Side-chain replacements in a minibinder against a Planctomycetota four helix bundle protein

Target, a four helix bundle protein from a Planctomycetota bacterium: MRFEELRVWQEARKLVRDVHVALKHLRNDAGLGDQMRRAAISVVSNIAEGNDRGTSREFRQFLIIARGSCGELRAQLYVASDLGYLDEGRFTELTTQASVLSKMLSAFIASLTKQ

Starting binder, 92 residues: DDEEDEELELNDNEVKLLLKIIAHSLKEDVDLEEVFLLFDFLMKGVKKDKEKFEKTKEQVKEMIEELLKNHPEKKERIEEFKKHVEEYFKKN

The two are predicted to dock like this:
């Protein structure tokens, strides 16, 4: 299966776009915006690489890494909110999106360990 | 792994988003096995709260009815998902 056809990859791609839109006007943020964009891109990249490695074991390993990056982004969203970089509505939308994505990754990881 | 499953509890916003993702997946050519996985995960995420479980069960049924009404061209696909859902509810 091509990674472009995976819903979890498509949702990760959407998250990258939504993070970029939310942060594109941010100034003097001590590099937080760049870190958040990198964490989001890491989710996308690891899902794609894991899928293309061709075995369930390797796919699972990369999905675990992707989930870690998704958790990193989720934590950074709280920081961005605390510093006034995100309004409450955007914070709620992005953290919900990141949380659901992390949980989708967990479901896939579990499915790859079951017989 | 039971410890990980326990921490995967879903709040109302997460349930709403996941239902939307499932509905969109049924209208597209996403692999039905992925959609089944998402549904099973949704129901696991609400299973510990009886009221939330029953509410989500009704939301899934309503989603299926709406899809059958508005997307007759996807009927076979939606019916296959419906069978999976009914099997799940018989077991749980």
């Amino acid at each position: 299966m091509r990674f472009e056809e995976l819903r979890v990859w498509q949702e990760a791609r959407k998250l990258v776009r939504d993070v970029h839109v939310a942060l594109k006007h941010l100034r003097n943020d001590a590099g937080l915006g760049d870190q958040m964009r990198r964490a989001a891109i890491s989710v996308v990249s690891n899902i794609a690489e894991g899928n293309d490695r061709g075995t369930s074991r390797e796919f699972r390993q990369f999905l675990i890494i992707a989930r870690g990056s998704c958790g990193e982004l989720r934590a950074q969203l709280y920081v961005a909110s605390d510093l006034g970089y995100l309004d409450e509505g955007r914070f709620t939308e992005l953290t919900t999106q990141a949380s659901v994505l992390s949980k989708m990754l967990s479901a896939f990881i579990a499915s790859l360990t079951k017989q | 792994d039971d410890e990980e499953d326990e921490e995967l509890e879903l709040n109302d916003n997460e349930v709403k988003l996941l239902l939307k993702i499932i509905a969109h997946s049924l209208k597209e050519d996403v692999d039905l096995e992925e959609v089944f996985l998402l549904f099973d995960f949704l129901m696991k995420g609400v299973k510990k709260d009886k009221e939330k479980f029953e509410k989500t069960k009704e939301q899934v049924k309503e989603m299926i009815e709406e899809l059958l009404k508005n997307h007759p061209e996807k009927k076979e696909r939606i019916e296959e998902f419906k069978k999976h859902v009914e099997e799940y509810f018989k077991k749980n």

The site on the target spans an N-terminal stretch, including Met1, Leu6, Arg7 and Glu11, and a helical face running from Thr96 to Ser111, where the nonpolar Val100, Met104, Ala107 and Phe108 lie near the charged Lys103. The binder covers it with its first two helices and adjoining loops. All structures and outcomes below are predictions from a structural model and have not been verified by measurement. Each trial modifies the best design so far, called the current lead, and is compared with it.

Trial 1. Leu10Ser and Glu28Gln are made together. Binder Leu10, in the opening loop, rests against target Lys103, and Glu28, in helix 1, forms a salt bridge with target Arg7. The pair renders the binder less potent at binding the target in the prediction, and is dropped. The model cannot place the variant with confidence. A smaller nonpolar surface at position 10 or the missing charge at position 28 could be responsible.

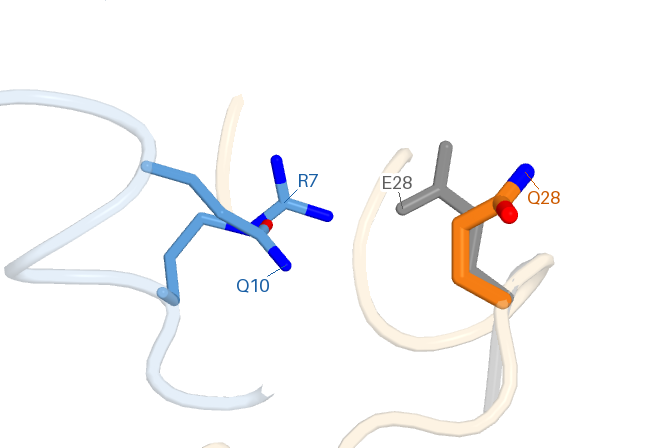
Glu28Gln near target Arg7 and Gln10, overlaid on the earlier pose, with the old side chain gray, the new one orange and target residues blue. Each close-up shows one of several predicted models, with close polar atoms joined by dashes; a bond that most other predictions lack is treated as absent in the text.

Trial 2. Glu4Asp and Glu34Asp each shorten an acidic side chain. Binder Glu4, in the opening loop, has no lasting target contact, whereas Glu34, in helix 2, lies against target Leu6 and Arg7 and hydrogen-bonds to the backbone of Arg7 and Val8. With the current lead as the baseline, the replacements lower predicted affinity and are discarded. No reliable pose emerges. Aspartate may be too short to reach the target backbone, although its effect is not isolated.

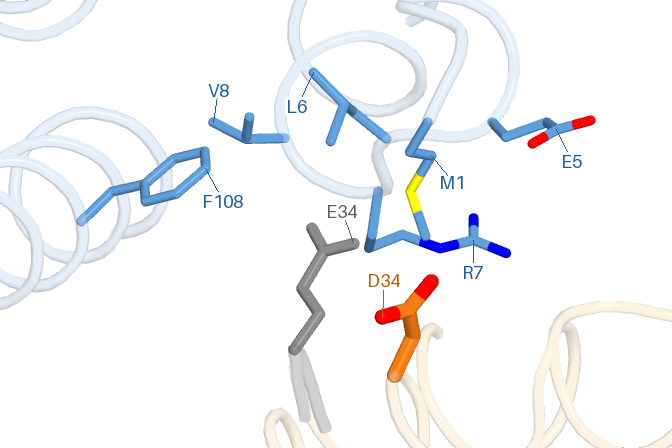
Glu34Asp beside target Glu5, Leu6, Arg7 and Val8.

Trial 3. Glu34Phe alone puts an aromatic ring in place of the same backbone-binding glutamate. According to the structural model, it decreases binding to the target, and the starting design remains the current lead. The binding mode becomes uncertain. Phenylalanine's side chain cannot form those hydrogen bonds, which suggests that this spot needs a polar partner.

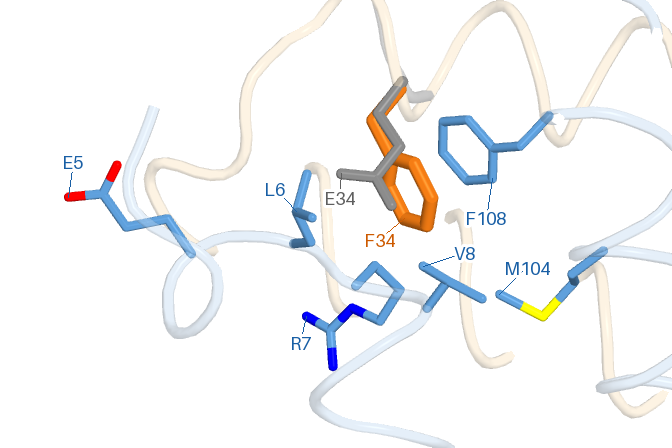
Glu34Phe overlaid on the earlier pose, near target Leu6, Arg7, Val8 and Phe108.

Trial 4. Glu9Ala and Asp31Asn remove negative charges from two binder loops. Glu9 hydrogen-bonds through its backbone to target Lys103, and Asp31 touches target Met1. The pair is predicted to render the binder more potent at binding the target, and the variant becomes the current lead. Ala9 keeps the bond, which requires no particular side chain, and Asn31 still touches Met1. These unchanged contacts do not explain the gain, and neither replacement can be credited alone.

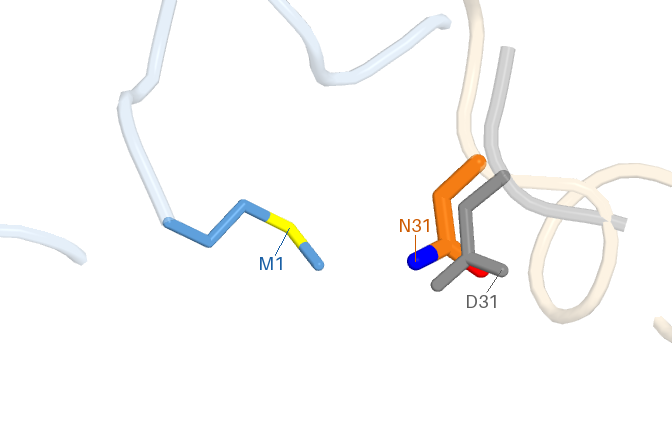
Asp31Asn next to target Met1.

Trial 5. Glu14Leu alters a helix 1 residue that hydrogen-bonds to target Ser99, lies against Val100 and forms a salt bridge with Lys103. Relative to the current lead, it sharply lowers computed affinity and is not kept. The model finds no dependable arrangement for the complex. Leucine could suit Val100, but it offers nothing to the serine hydroxyl or the lysine charge, so the polar interactions probably matter most here.

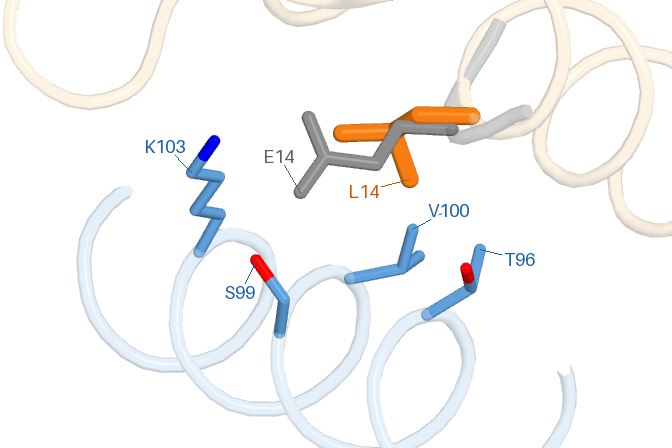
Glu14Leu overlaid on the earlier pose, with target Thr96, Ser99, Val100 and Lys103.

Trial 6. Asn13Glu and Ile21Phe both fall in helix 1, where Asn13 touches target Thr96 and Ile21 sits against target Arg7 and Glu11. According to the structural model, they greatly decrease binding, and both are dropped. No trustworthy pose is obtained. The larger ring may crowd the helix off the target, or the added charge may be unwelcome beside Thr96.

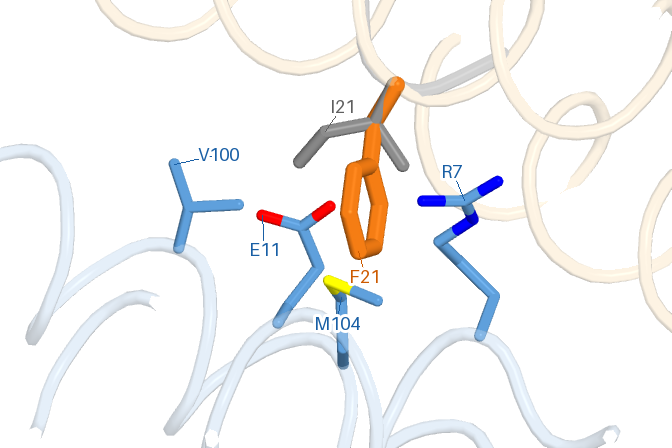
Ile21Phe overlaid on the earlier pose, among target Arg7, Glu11, Val100 and Met104.

Trial 7. Leu37Phe enlarges a helix 2 residue nestled against target Ala107, Phe108 and Ser111. It renders the binder less potent at binding the target in the model, so leucine stays. Of those partners, Phe37 retains only Ala107. Binder Leu8, Leu18 and Phe41 gain contacts with target Lys103, Val100 and Met104, respectively, but Val30 leaves target Arg7, and Glu34 loses target Phe108 and its bond to the Val8 backbone. The rigid ring seems to fit poorly and unsettle its neighbors.

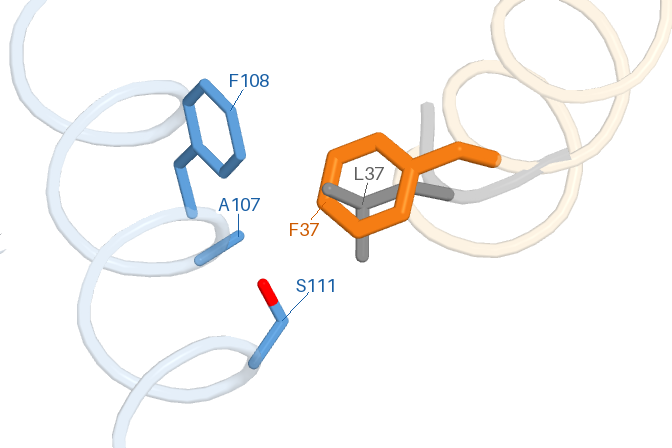
Leu37Phe facing target Ala107, Phe108 and Ser111.

Trial 8. His24Asp is combined with Glu34Gln. Binder His24, in helix 1, only grazes target Arg7, while Glu34 contacts target Leu6, Arg7 and Phe108 and bonds to the backbone of Arg7 and Val8. With the current lead as the baseline, the pair greatly raises predicted affinity, and both replacements are carried forward. Asp24 still just brushes Arg7. Gln34 lies against Leu6 and bonds to the backbone of Glu5 and Arg7, while binder Leu37 loses touch with target Ala107. Glutamine keeps glutamate's reach and can donate as well as accept hydrogen bonds, which may suit exposed backbone. Asp24 could also attract Arg7 from a distance, so the credit cannot be divided.

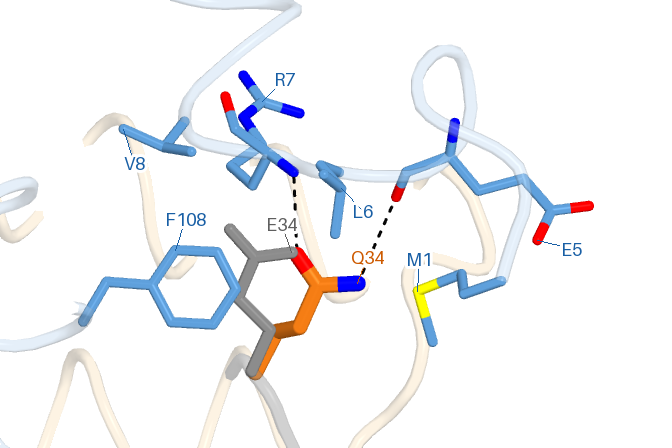
Glu34Gln alongside target Glu5, Leu6, Arg7, Val8 and Phe108.

Trial 9. Leu10Trp enlarges a loop residue that, in the current lead, makes only glancing contact with target Lys103. According to the structural model, it decreases binding, and it is not adopted. Trp10 lies against target Val100 and Lys103, and binder Leu18 also reaches Val100. The added contacts do not account for the loss, though the bulky indole may strain the loop.

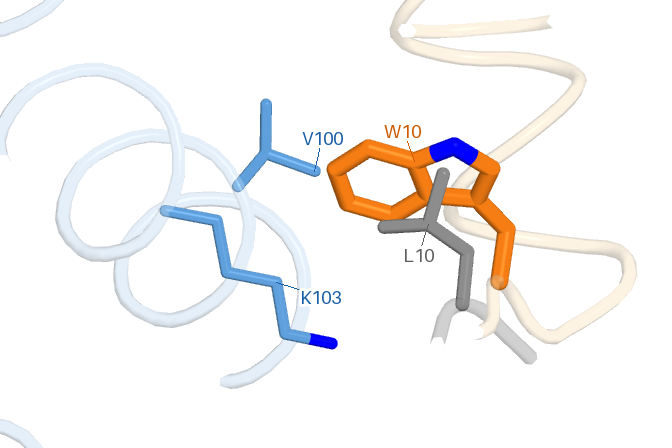
Leu10Trp with target Val100 and Lys103.

Trial 10. Ser25Pro replaces a helix 1 serine that hydrogen-bonds to target Arg7. It is predicted to render the binder far less potent at binding the target, and is discarded. Pro25 touches Arg7, as does binder Leu38, and Ile21 trades its packing against Arg7 for a backbone hydrogen bond. Binder Val30 loses contact with the arginine, and Glu28 loses its salt bridge. Proline lacks the backbone NH that sustains a helix, so local distortion probably disrupts the grip on Arg7.

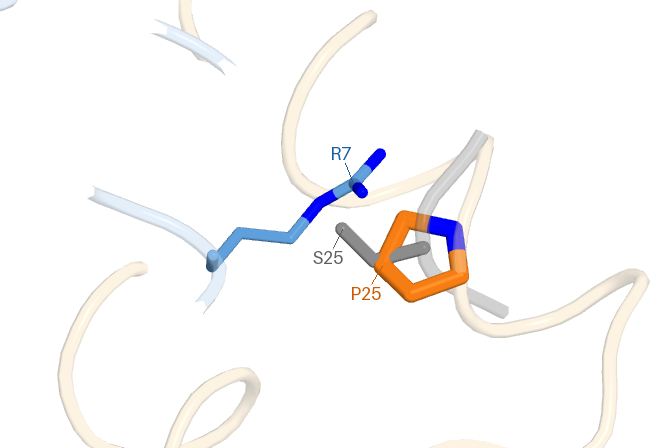
Ser25Pro beside target Arg7.

Trial 11. Phe41Arg changes a helix 2 residue lying against target Lys103 and Ala107. Against the current lead, it raises computed affinity, and this variant takes over. Arg41 keeps both contacts despite bringing its positive charge close to that of Lys103. Binder Leu10 settles against Lys103 and Leu37 regains Ala107, while Ser25 loses its bond to target Arg7. The flexible arginine may let neighboring residues pack better, but the contacts explain the gain only in part.

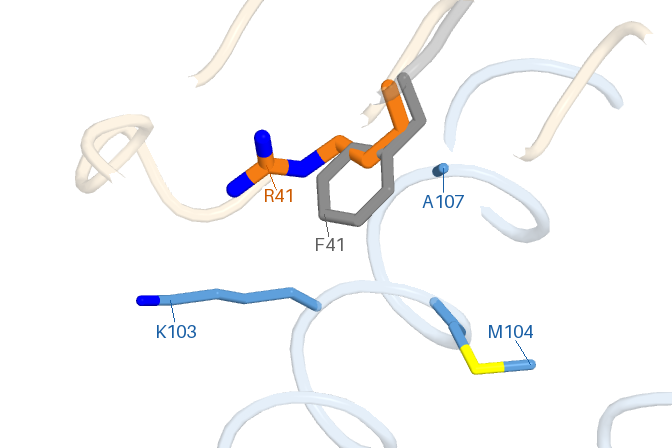
Phe41Arg near target Lys103, Met104 and Ala107.

Trial 12. Leu32Met, in helix 2, accompanies Gln59Glu, in helix 3. Neither original residue contacts the target consistently. According to the structural model, the pair leaves binding essentially unaffected, and the current lead is retained. The new side chains also stay clear of the target, which probably explains the tolerance.

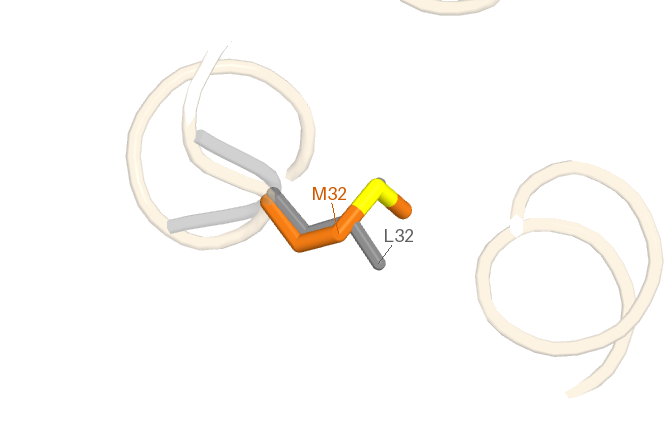
Leu32Met, with no target residue near enough to be drawn.

Trial 13. Asp2Gln and Glu14Gln each exchange an acid for an amide. Binder Asp2, in the opening loop, has no stable target partner, whereas Glu14 engages target Ser99, Val100 and Lys103. The pair renders the binder much less potent in the prediction and is dropped. The model again yields no convincing pose. Glutamine preserves size and polarity but cannot form a salt bridge. Together with Glu14Leu, this points to a need for negative charge at position 14, although Asp2Gln may contribute.

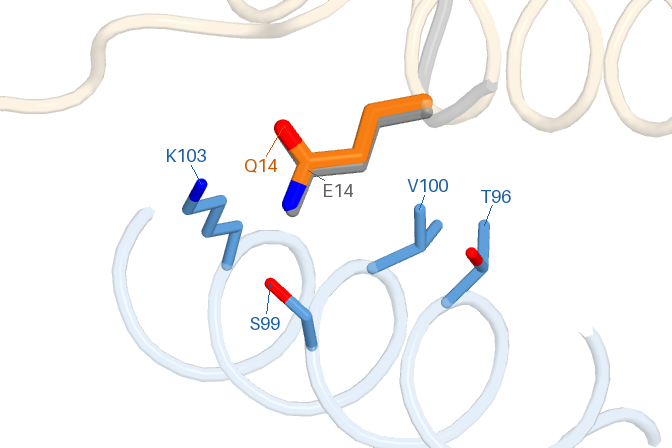
Glu14Gln overlaid on the earlier pose, with target Ser99, Val100 and Lys103.

Trial 14. Leu17Lys is paired with Glu58Lys. Binder Leu17, in helix 1, covers target Thr96, Gln97 and Val100, while Glu58, in helix 3, makes no regular target contact. The replacements keep predicted affinity near the baseline of the current lead and are not carried forward. Lys17 touches only Val100, which binder Leu18 now also reaches, and Lys58 stays off the target. Lysine's aliphatic stem, helped by Leu18, may supply enough nonpolar cover.

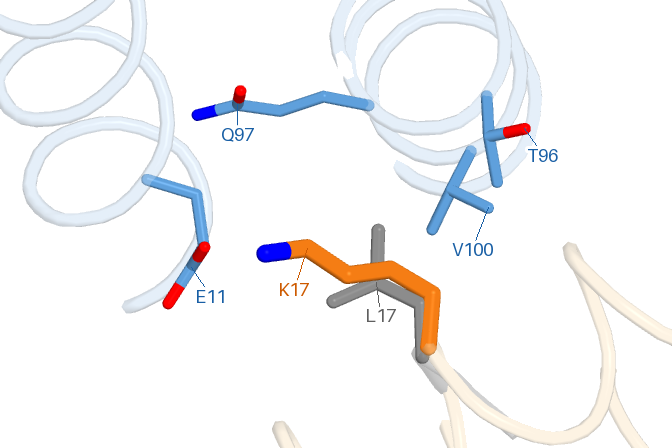
Leu17Lys near target Thr96, Gln97 and Val100.

Trial 15. Glu4His and Leu10Glu both lie in the opening loop, where Glu4 has no persistent target contact and Leu10 leans on target Lys103. According to the structural model, they strongly decrease binding, and neither is kept. The binder shifts, and neither new residue holds a target contact. Binder Ala9 loses its bond to Lys103, Asn13 leaves target Thr96, and Ile21 leaves target Met104. No salt bridge forms between Glu10 and Lys103. With the serine and tryptophan trials, this suggests that a medium-sized nonpolar residue suits position 10, though only tryptophan is tested alone.

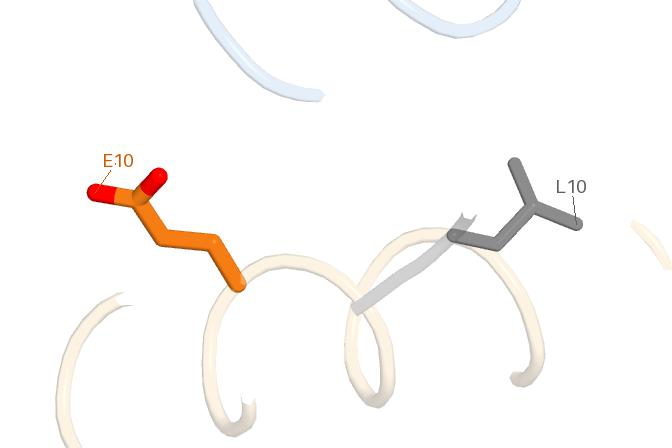
Leu10Glu, with the earlier binder overlaid on the new pose and no target residue close enough to be drawn.

Trial 16. Glu28Tyr and Gln34Arg are made together. Binder Glu28 forms the salt bridge with target Arg7, and Gln34 touches target Leu6 and bonds to the backbone of Glu5 and Arg7. The pair is predicted to render the binder far less potent at binding the target, and is discarded. Its placement is left unresolved. Tyrosine forfeits the charge pairing, and arginine adds bulk and a like charge near Arg7; either could cause the loss.

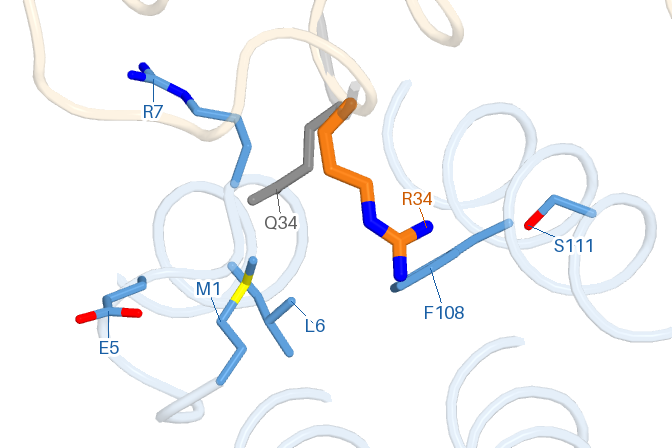
Gln34Arg overlaid on the earlier pose, near target Glu5, Leu6, Arg7 and Phe108.

The best design overall is that of trial 11, carrying Glu9Ala, His24Asp, Asp31Asn, Glu34Gln and Phe41Arg. Its interface is modelled with confidence, and it is predicted to bind far better than the starting design.

Final binder: DDEEDEELALNDNEVKLLLKIIADSLKEDVNLEQVFLLFDRLMKGVKKDKEKFEKTKEQVKEMIEELLKNHPEKKERIEEFKKHVEEYFKKN

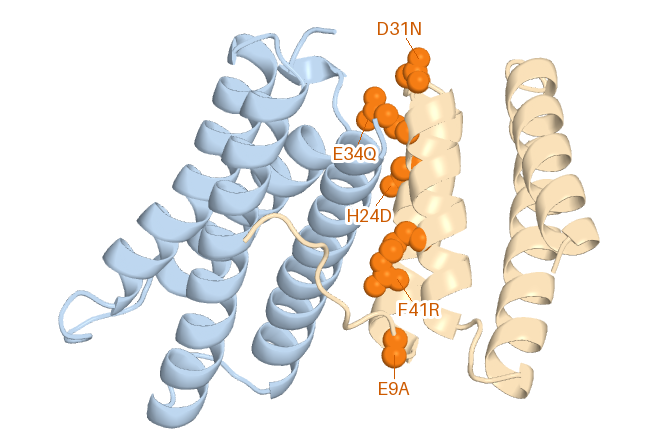
The whole final complex, with the target pale blue, the binder pale orange and side chains that differ from the start shown as orange spheres.

For this target, the predictions favor a binder that meets Lys103 and Arg7 with acidic side chains. The evidence is strongest for binder Glu14, which also bonds to target Ser99; support for Glu28 comes only from paired replacements. Position 34 appears to need a polar side chain of glutamine's length to engage the target's N-terminal backbone, and variants with aspartate, phenylalanine or arginine there fare worse.

The favored packing uses medium-sized aliphatic residues: binder Leu10 against target Lys103, Ile21 against Arg7, Glu11 and Met104, and Leu37 against Ala107, Phe108 and Ser111. Binder Leu38 also covers Met104 but is untested. Arginine is preferred to phenylalanine at position 41, and position 17 appears to tolerate lysine. The predictions argue against large aromatics at positions 10, 37 and possibly 21, proline at position 25, and loss of the negative charge at position 14.